# Mutating an antibody Fv against an Actinomycetes aldehyde dehydrogenase

Target, aldehyde dehydrogenase from Actinomycetes (possibly a single domain): MLMADHIVETTVPVTGVETEQDVVKCLQSLYDEFARLGLGQATFEITDEHTVLYIKHKDSIEPDLEAVDHALRAAGDYSIANT

Starting Fv, with each chain numbered sequentially: VH: QVQLQESGPGLVAPSQSLSITCTVSGFSLTKHDVNWVRQPPGKGLEWLGMILADGGTPYNSALKSRLSISKDNSKSQVFLKMNSLHTDDTARYYCARTKNLALAYWGQGTTVTVSS VL: DIVLTQSPASLSASVGETVTITCRASGNVYDIFAWYQQKQGKSPQLLVYYADSLADGVPSRFSGSGSGTQYSLKINSLQPDDFGSYYCQHGREPSTFGGGTKLEIK

This is the structural model for those sequences.
């Protein structure tokens, strides 16, 4: 191999994820999709003003945000923020 | 500044009940979950249960029949009650608050000895 | 309930060595996974959250890795202050800890 993939992080603002229990529900749904989508890791940061989903993945793979949004909505009243 | 402090009875007789209070400051119990963890002398950590921001109380499956966790949001206090004590319940009892789904803030713990 | 099998239970090492502690989960924990250090007589302290994120103030010689059911904590270039006990934990409901690893100076 002449060049290794770099791991990058895509930042995704989300709506409805307010508690750590919301994060647990979202993580379960996302990870059920991640094997199918070829993505690596998801984490959440909850602040007083908003919540952000971080997706770590190879820079050669673009995250399918429509599938991510679908997984969030399947977990509950959660979605990618409209911005 | 997030702080947690446990207060308990020290010495308790077998078959009696244990009550421990966790007093918190620097955060609201309506927004954060609080966990209880114990450690018998010379042994590992054992998760006992938690009280969620919304008041739900998941428990350790093996201890569930003896445990009750409650809180008073206005007093910033979380309460652990354990019934039907055994000498094996001798341990240091901690309360801890999560951040990023991990126990980032711990109290100093309080030792409870169950002995006749 | 998900059981964590942590190994080794005890480990002797010299200052300057690199050590690895492992933890295997009996089911997927979705990287809701943490490592703690406990020095004798003190409360546990968080080292790693989300499997590989270092907690504030933790030296970069500590690193977490793994996913799914296999997780590791690596300590490069051991310092005298690193001796003590280490625990893994998953944050799925109900939460459980690994059995612990006592790291002793050789």
């Amino acid at each position: 191999m002449l060049m290794a993939d770099h791991i990058v992080e895509t930042t995704v603002p989300v709506t409805g994820v307010e508690t750590e229990q919301d994060v647990v529900k979202c993580l379960q749904s996302l990870y059920d999709e991640f094997a199918r989508l070829g993505l690596g890791q998801a984490t959440f940061e909850i602040t007083d003003e908003h919540t952000v989903l971080y997706i770590k993945h190879k820079d050669s793979i673009e995250p399918d945000l429509e599938a991510v949004d679908h997984a969030l909505r399947a977990a509950g009243d959660y979605s990618i923020a409209n911005t | 500044q997030v702080q947690l402090q446990e207060s308990g009875p020290g010495l308790v007789a077998p078959s009696q009940s244990l009550s421990i209070t966790c007093t918190v400051s620097g955060f609201s119990l309506t927004k954060h979950d609080v966990n209880w963890v114990r450690q018998p002398p010379g042994k590992g950590l054992e998760w006992l249960g938690m009280i969620l921001a919304d008041g739900g109380t998941p428990y350790n499956s093996a201890l569930k029949s003896r445990l009750s966790i409650s809180k008073d949001n206005s007093k910033s206090q979380v309460f652990l009650k354990m019934n039907s004590l055994h000498t094996d319940d001798t341990a240091r009892y901690y309360c801890a608050r999560t951040k990023n789904l991990a126990l980032a803030y711990w109290g100093q713990g309080t030792t409870v000895t169950v002995s006749s | 309930d998900i059981v964590l099998t942590q190994s080794p239970a005890s480990l002797s090492a010299s200052v300057g060595e690199t050590v690895t502690i492992t933890c295997r989960a009996s089911g997927n924990v979705y990287d809701i996974f943490a490592w703690y250090q406990q020095k004798q007589g003190k409360s546990p302290q968080l080292l790693v959250y989300y499997a590989d994120s270092l907690a504030d103030g933790v030296p970069s010689r500590f690193s977490g890795s793994g996913s799914g059911t296999q997780y590791s904590l690596k300590i490069n270039s051991l310092q005298p202050d690193d001796f003590g006990s280490y625990y893994c934990q998953h944050g799925r409901e109900p939460s459980t800890f690994g059995g612990g690893t006592k790291l002793e100076i050789k």

Every structure and outcome described here was computed, and none was measured.

## 1. VL Y50Q and D52E

Both mutations lay in CDR-L2, facing the target's strands. VL Tyr50 had rested on target Thr43 and made backbone hydrogen bonds involving Gln41 and Phe44, while VL Asp52 had formed a salt bridge with target Lys56. The variant was predicted to bind worse than the starting Fv, which remained the working design. Gln50 and Glu52 only grazed the strands, suggesting that these flexible side chains could not hold the loop in place.

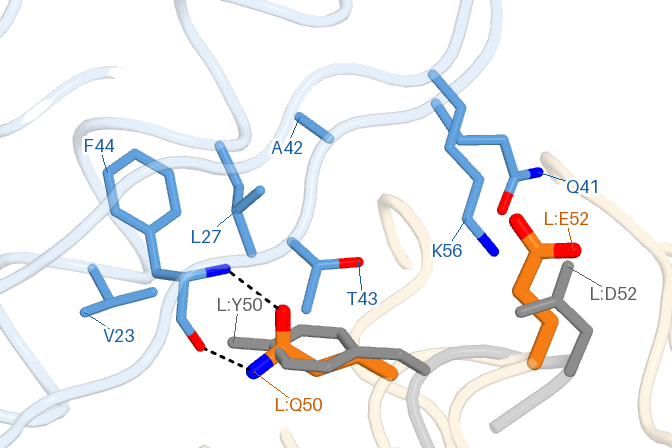
VL Y50Q and D52E near target Gln41, Thr43, Phe44 and Lys56, with old side chains gray, new ones orange and target residues blue. The close-ups each come from a single predicted structure, whose polar contacts are dashed; a bond that most other predictions lack is treated as absent in the text.

## 2. VH L101N and VL Y50V

VH Leu101, in CDR-H3, had packed against Glu20, Val23 and Val24 of the target helix and made a backbone hydrogen bond to Glu20. It was replaced along with the strand-binding VL Tyr50. Predicted affinity fell sharply. No reliable binding mode emerged, plausibly because nonpolar surface had been removed from both helix and strand contacts.

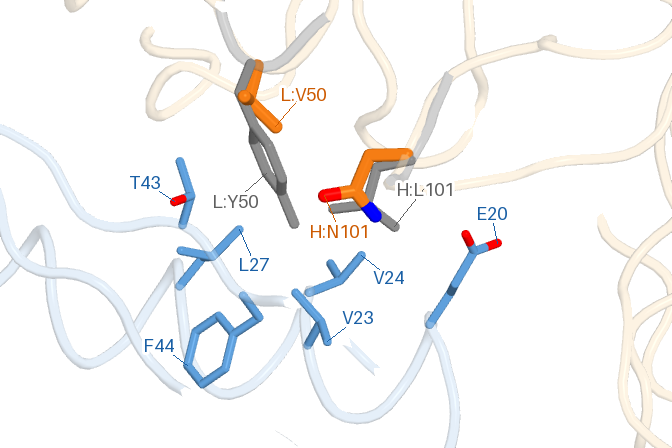
VH L101N and VL Y50V, laid onto the earlier design's pose, near target Glu20, Val23, Val24 and Thr43.

## 3. VH L101Y and VL D31T

Tyrosine replaced VH Leu101 at the helix valines. In CDR-L1, threonine replaced VL Asp31, which had both touched and hydrogen-bonded to target Tyr31. This variant was far inferior by the score. Its placement was too uncertain to assign contacts, although a ring may have been too bulky for the leucine's space.

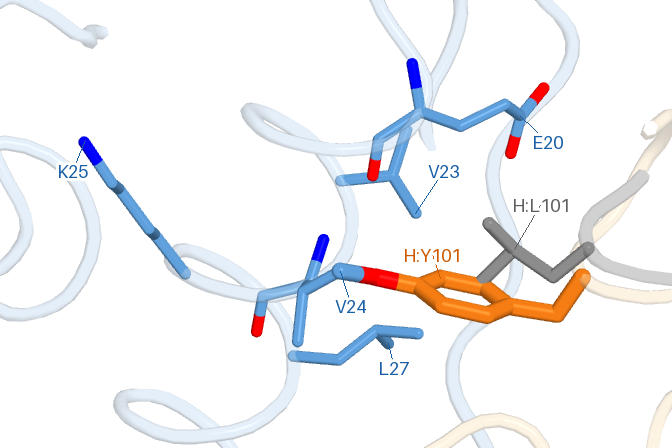
VH L101Y near target Glu20, Val23, Val24 and Leu27.

## 4. VL Y30F

This mutation removed only the hydroxyl of VL Tyr30, a CDR-L1 residue lying against target Gln28 and Tyr31. The variant underperformed the working design in silico. Phe30 kept both contacts and VL Asn28 gained one with target Tyr31, but VL Asp31 lost its hydrogen bond to that residue. The hydroxyl may have helped position the loop.

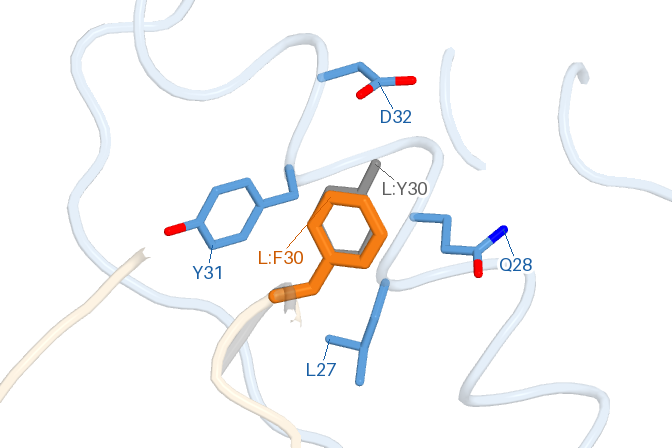
VL Y30F beside target Gln28 and Tyr31.

## 5. VH D33Q and T98K

VH Asp33, in CDR-H1, had sat close to the like charge of target Glu20, and VH Thr98, in CDR-H3, had hydrogen-bonded to the same glutamate. The variant was expected to be a much weaker binder. It could not be placed with confidence, so no contacts explained the result. Making the nearby charges more complementary was not enough in this pairing.

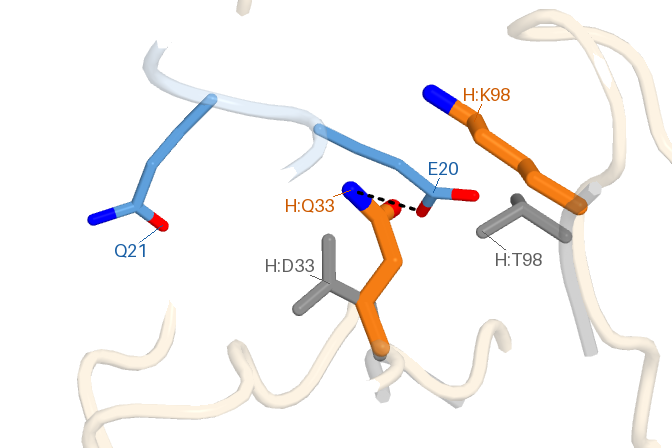
VH D33Q and T98K near target Glu20 and Gln21.

## 6. VH L52P and VL Y30P

Prolines replaced VH Leu52, which had touched target Gln21 from CDR-H2, and VL Tyr30, which had spanned target Gln28 and Tyr31. Predicted affinity fell. Pro52 still met Gln21, but Pro30 reached only target Tyr31, and VL Asp31 lost its hydrogen bond. Proline's short ring probably covered too little of the helix.

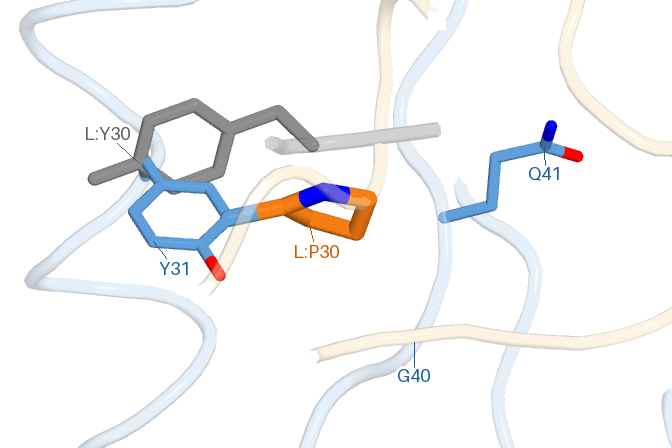
VL Y30P near target Tyr31, Gly40 and Gln41, with the old binder laid onto the new pose.

## 7. VH L101W and VL D31F

Large aromatics replaced VH Leu101, on target Val23 and Val24, and VL Asp31, the hydrogen-bond partner of target Tyr31. The variant was predicted to bind far worse. No dependable complex was obtained. Crowding was a possible cause, but the two mutations could not be separated.

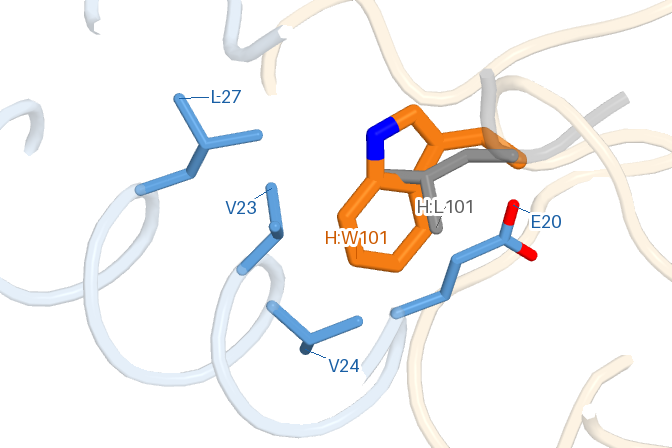
VH L101W near target Glu20, Val23, Val24 and Leu27.

## 8. VH L52R and N100G

VH Leu52 had packed against target Gln21, and VH Asn100, in CDR-H3, had made a backbone hydrogen bond to Glu20. Predicted affinity was essentially unchanged, and the starting Fv remained the working design. Arg52 added a hydrogen bond to Gln21, and framework VL Gly68 gained one to target Tyr31. However, Gly100 scarcely reached Glu20 and VL Asp31 lost its bond, so gains and losses may have cancelled.

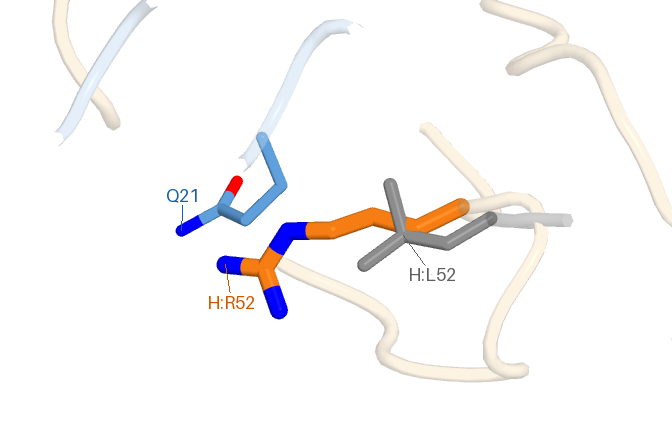
VH L52R beside target Gln21.

## 9. VL D52N

An amide of similar size replaced the carboxylate of VL Asp52, the salt-bridge partner of target Lys56. The variant was predicted to bind better and became the working design. Asn52 only brushed target Gln41 and Lys56, so the contacts did not explain the gain. Perhaps the salt bridge had not repaid the cost of bringing a negative charge against this generally acidic target.

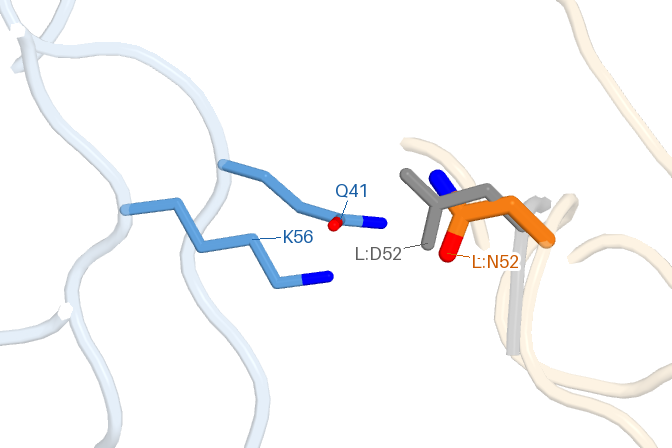
VL D52N near target Gln41 and Lys56.

## 10. VH L52R and VL R92D

VH Leu52, against target Gln21, was again changed to arginine. Aspartate replaced VL Arg92, a CDR-L3 residue in marginal contact with target Gln28. The pair outperformed the working design in silico and was carried forward.

Arg52 kept the Gln21 contact, and Asp92 settled against target Val24. VH Asp33 no longer lay close to target Glu20, although VH Thr98 now merely touched that residue and VH Asn100 lost its bond to it. Added packing and reduced repulsion may have outweighed the lost hydrogen bonds, but neither mutation could be credited alone.

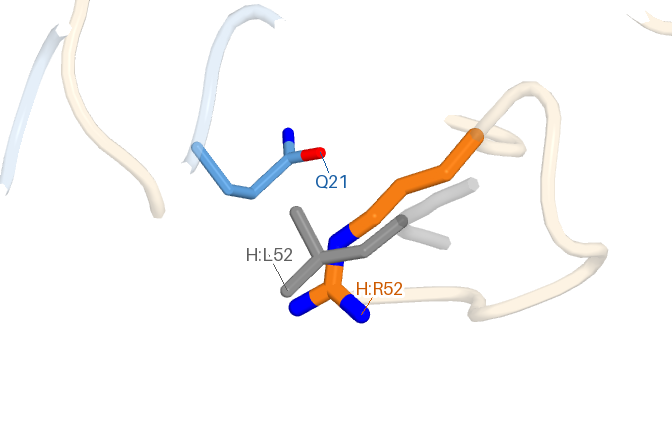
VH L52R next to target Gln21.

## 11. VL Y30F and E93N

VL Tyr30, on target Gln28 and Tyr31, lost its hydroxyl while asparagine replaced VL Glu93, a CDR-L3 residue just reaching target Gln21. The variant was inferior by the score. Phe30 kept its contacts, and Asn93 made no lasting ones. VH Asn100 recovered its bond, but VH Asp33 returned toward target Glu20, and the contacts of VH Leu101 with Val23 and VL Asp92 with Val24 disappeared. The Fv seemed to sit less snugly on the helix.

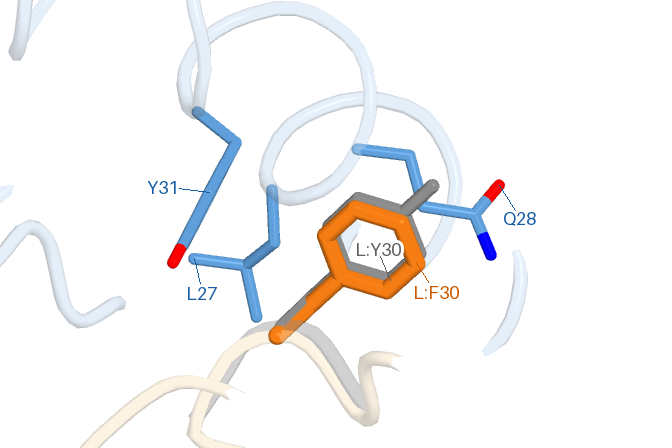
VL Y30F near target Leu27, Gln28 and Tyr31.

## 12. VL Y30R and S53T

Arginine replaced VL Tyr30 at target Gln28 and Tyr31, and threonine replaced VL Ser53, which had grazed target Lys56 from CDR-L2. Predicted affinity dropped steeply. Arg30 reached the same partners and Thr53 made only faint contacts, while VL Asp92 left target Val24. These modest changes did not account for so large a drop.

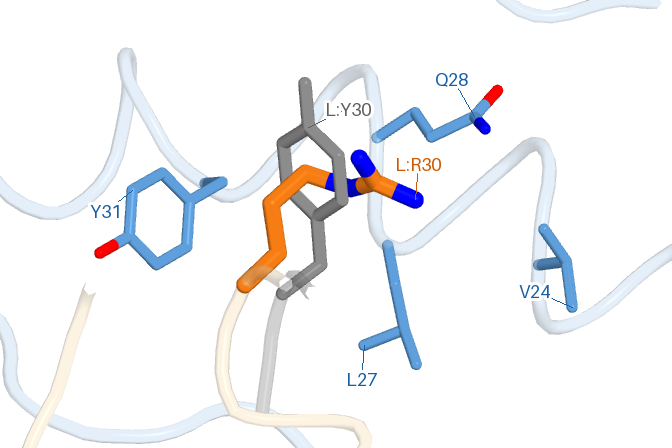
VL Y30R near target Val24, Leu27, Gln28 and Tyr31.

## 13. VL Y50E and N52V

VL Tyr50 had engaged target Gln41, Thr43 and Phe44, and in the current working design VL Asn52 hydrogen-bonded to Gln41 and Lys56. The variant was expected to be a far weaker binder. Glu50 kept the Thr43 and Phe44 interactions but lost the Gln41 bond, and Val52 could only pack against its partners. VL Asp92 also left Val24. New backbone bonds from VH Asn100 and VL Gly66 apparently could not offset the loss of the ring and of polar pairing.

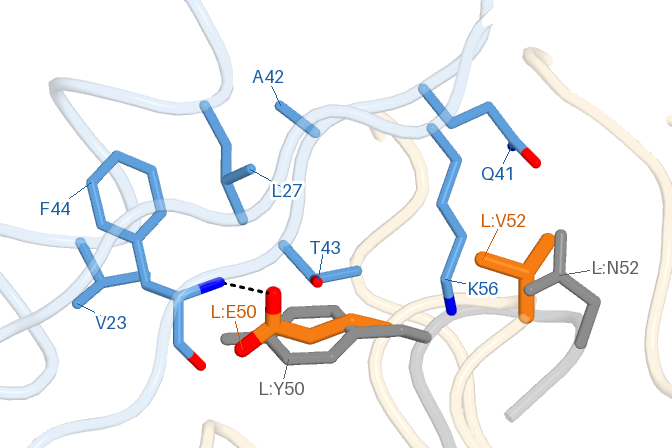
VL Y50E and N52V near target Gln41, Thr43, Phe44 and Lys56.

## 14. VL N52D

This mutation restored the original aspartate in place of VL Asn52, the hydrogen-bond partner of target Gln41 and Lys56. The variant was predicted to bind worse. The Lys56 salt bridge returned, and VH Asn100 and VL Asp92 gained hydrogen bonds to target Glu20 and Gln28, but the Gln41 bond was gone. Together with variant 9, this suggested that the site preferred a neutral amide to an acid.

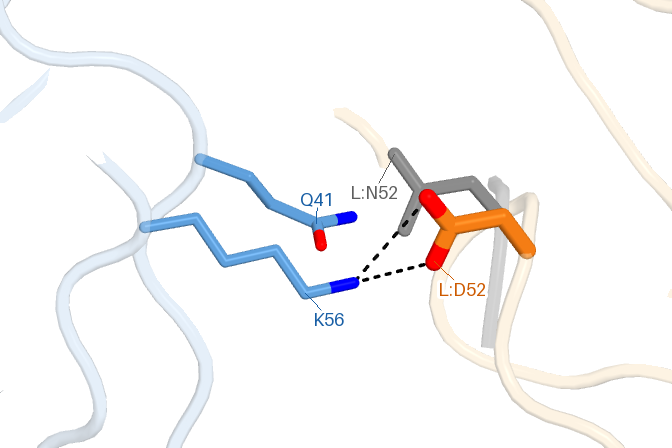
VL N52D near target Gln41 and Lys56.

## 15. VH T98Q and VL N52R

Longer side chains replaced VH Thr98, which touched target Glu20, and VL Asn52, which bridged target Gln41 and Lys56. Predicted affinity rose, and this variant became the working design.

Gln98 hydrogen-bonded to Glu20, and Arg52 both lay along and bonded to Gln41, giving up Lys56. VH Asn100 regained its Glu20 bond, and VL Tyr50 added contact with target Leu27. Longer hydrogen-bond donors may have suited both sites, though their separate contributions were unknown.

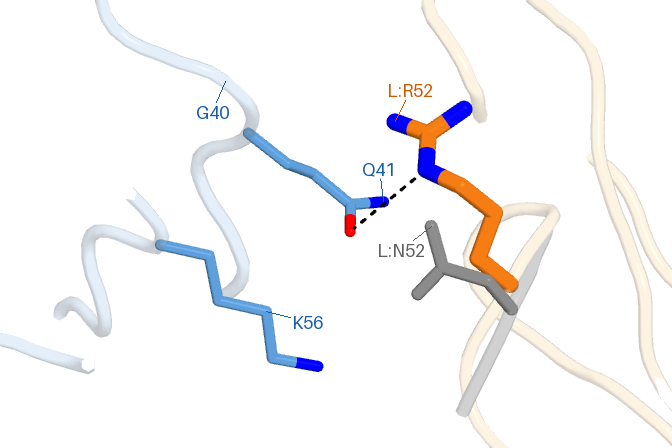
VL N52R near target Gly40, Gln41 and Lys56.

## 16. VH Q98H and VL Y50W

VH Gln98 had bonded to target Glu20, while VL Tyr50 had linked Leu27 on the helix with Gln41, Thr43 and Phe44 on the strand. The variant underperformed badly in silico. His98 kept the Glu20 bond, and Trp50 reached target Val23 but made no bond to the Phe44 backbone. Bonds from VH Asp33 to Gln21 and VH Asn100 to Glu20 also vanished. The bulkier rings probably gained packing at the expense of polar fit.

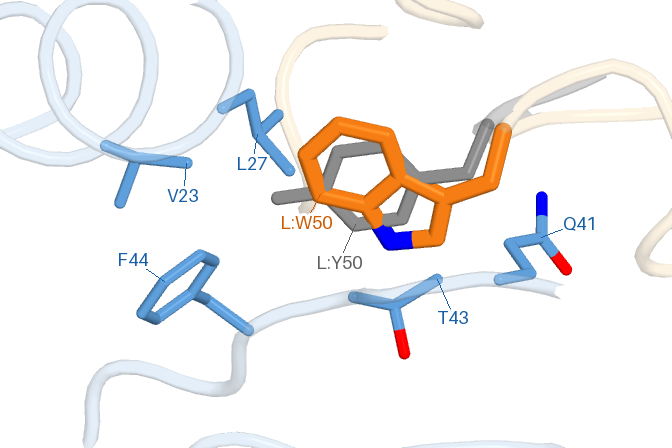
VL Y50W among target Val23, Leu27, Gln41, Thr43 and Phe44.

## 17. VH L101Y and VL D31N

Tyrosine again replaced VH Leu101 on target Glu20, Val23 and Val24. Asparagine replaced VL Asp31, by now only lightly touching target Tyr31 and Gln41. The variant was predicted to bind much worse.

The Fv shifted. Tyr101 bonded to Gln21 but lost Val23, Asn31 met target Tyr31, and VH Asn100 reached the Phe44 backbone. Meanwhile VH Gln98 lost Glu20, VL Ile32 lost Leu27, and VL Asn28 lost target Tyr31. The rearrangement was consistent with a site shaped for leucine.

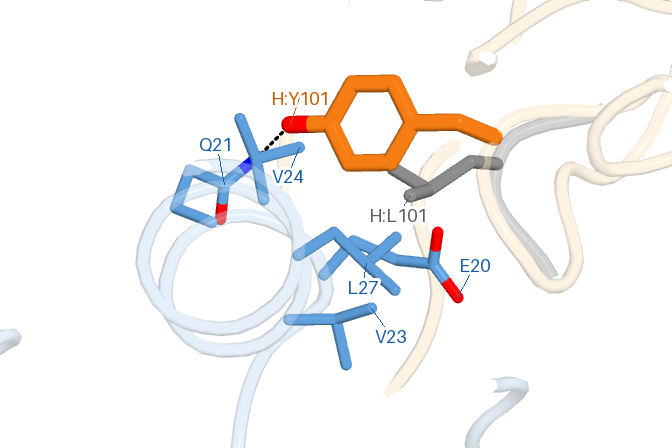
VH L101Y near target Glu20, Gln21, Val23 and Val24.

## 18. VL Y50R and S53Y

Arginine replaced VL Tyr50 between the target's helix and strand, and tyrosine replaced VL Ser53 at the fringe of target Lys56. Predicted affinity fell heavily. Arg50 kept Leu27 and bonded to the Ala42 backbone, while Tyr53 engaged Thr43 and Lys56. The bonds to Gln41 and Phe44 were lost from position 50, as was the VH Asp33 bond to Gln21, and VL Asp92 traded Val24 for Gln28. A nearby tyrosine apparently could not substitute for the original.

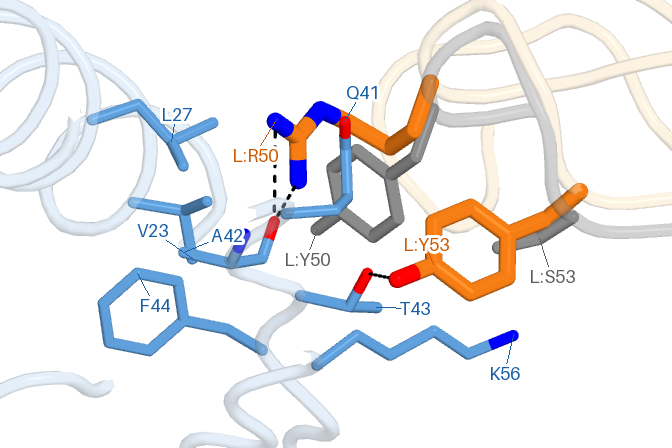
VL Y50R and S53Y near target Leu27, Ala42, Thr43, Phe44 and Lys56.

## The resulting design

Variant 15 was the best overall, carrying VH L52R and T98Q and VL D52R and R92D. It was predicted to bind far better than the starting Fv, with a confidently modelled interface.

Final sequence: VH: QVQLQESGPGLVAPSQSLSITCTVSGFSLTKHDVNWVRQPPGKGLEWLGMIRADGGTPYNSALKSRLSISKDNSKSQVFLKMNSLHTDDTARYYCARQKNLALAYWGQGTTVTVSS VL: DIVLTQSPASLSASVGETVTITCRASGNVYDIFAWYQQKQGKSPQLLVYYARSLADGVPSRFSGSGSGTQYSLKINSLQPDDFGSYYCQHGDEPSTFGGGTKLEIK

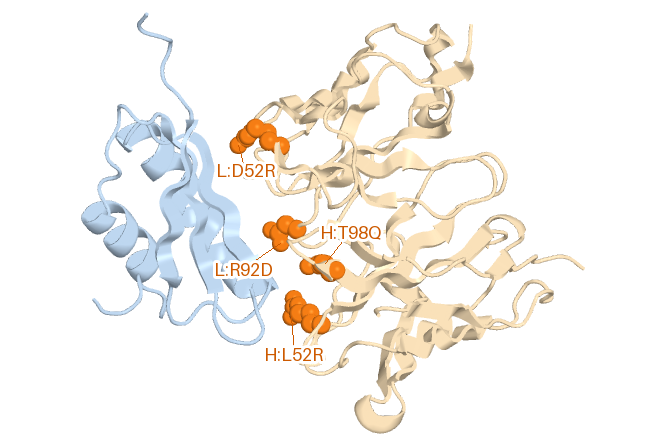
The final complex, with the target pale blue, the Fv pale orange and the side chains that differ from the start as orange spheres.

## What this target wants from a binder

The predictions favored aliphatic cover for the helix, with VH Leu101 on target Val23 and Val24 and VL Ile32 on Val24 and Leu27. They also favored two tyrosines: VL Tyr30 against target Gln28 and Tyr31, and VL Tyr50 joining Leu27 to the strand while bonding to the Phe44 backbone. Every variant that replaced Leu101 or either tyrosine was predicted to bind worse, although only Y30F was tested alone.

Around this core, the favored design met target Glu20 with VH Gln98 and the CDR-H3 backbone, Gln21 with VH Asp33 and Arg52, and Val24 with VL Asp92. At VL position 52, the predictions preferred a hydrogen-bond donor toward Gln41, either asparagine or, alongside VH Gln98, arginine. They argued against an acid there despite the available salt bridge, against aromatic or polar replacements for VH Leu101, and against giving up either tyrosine for extra contacts.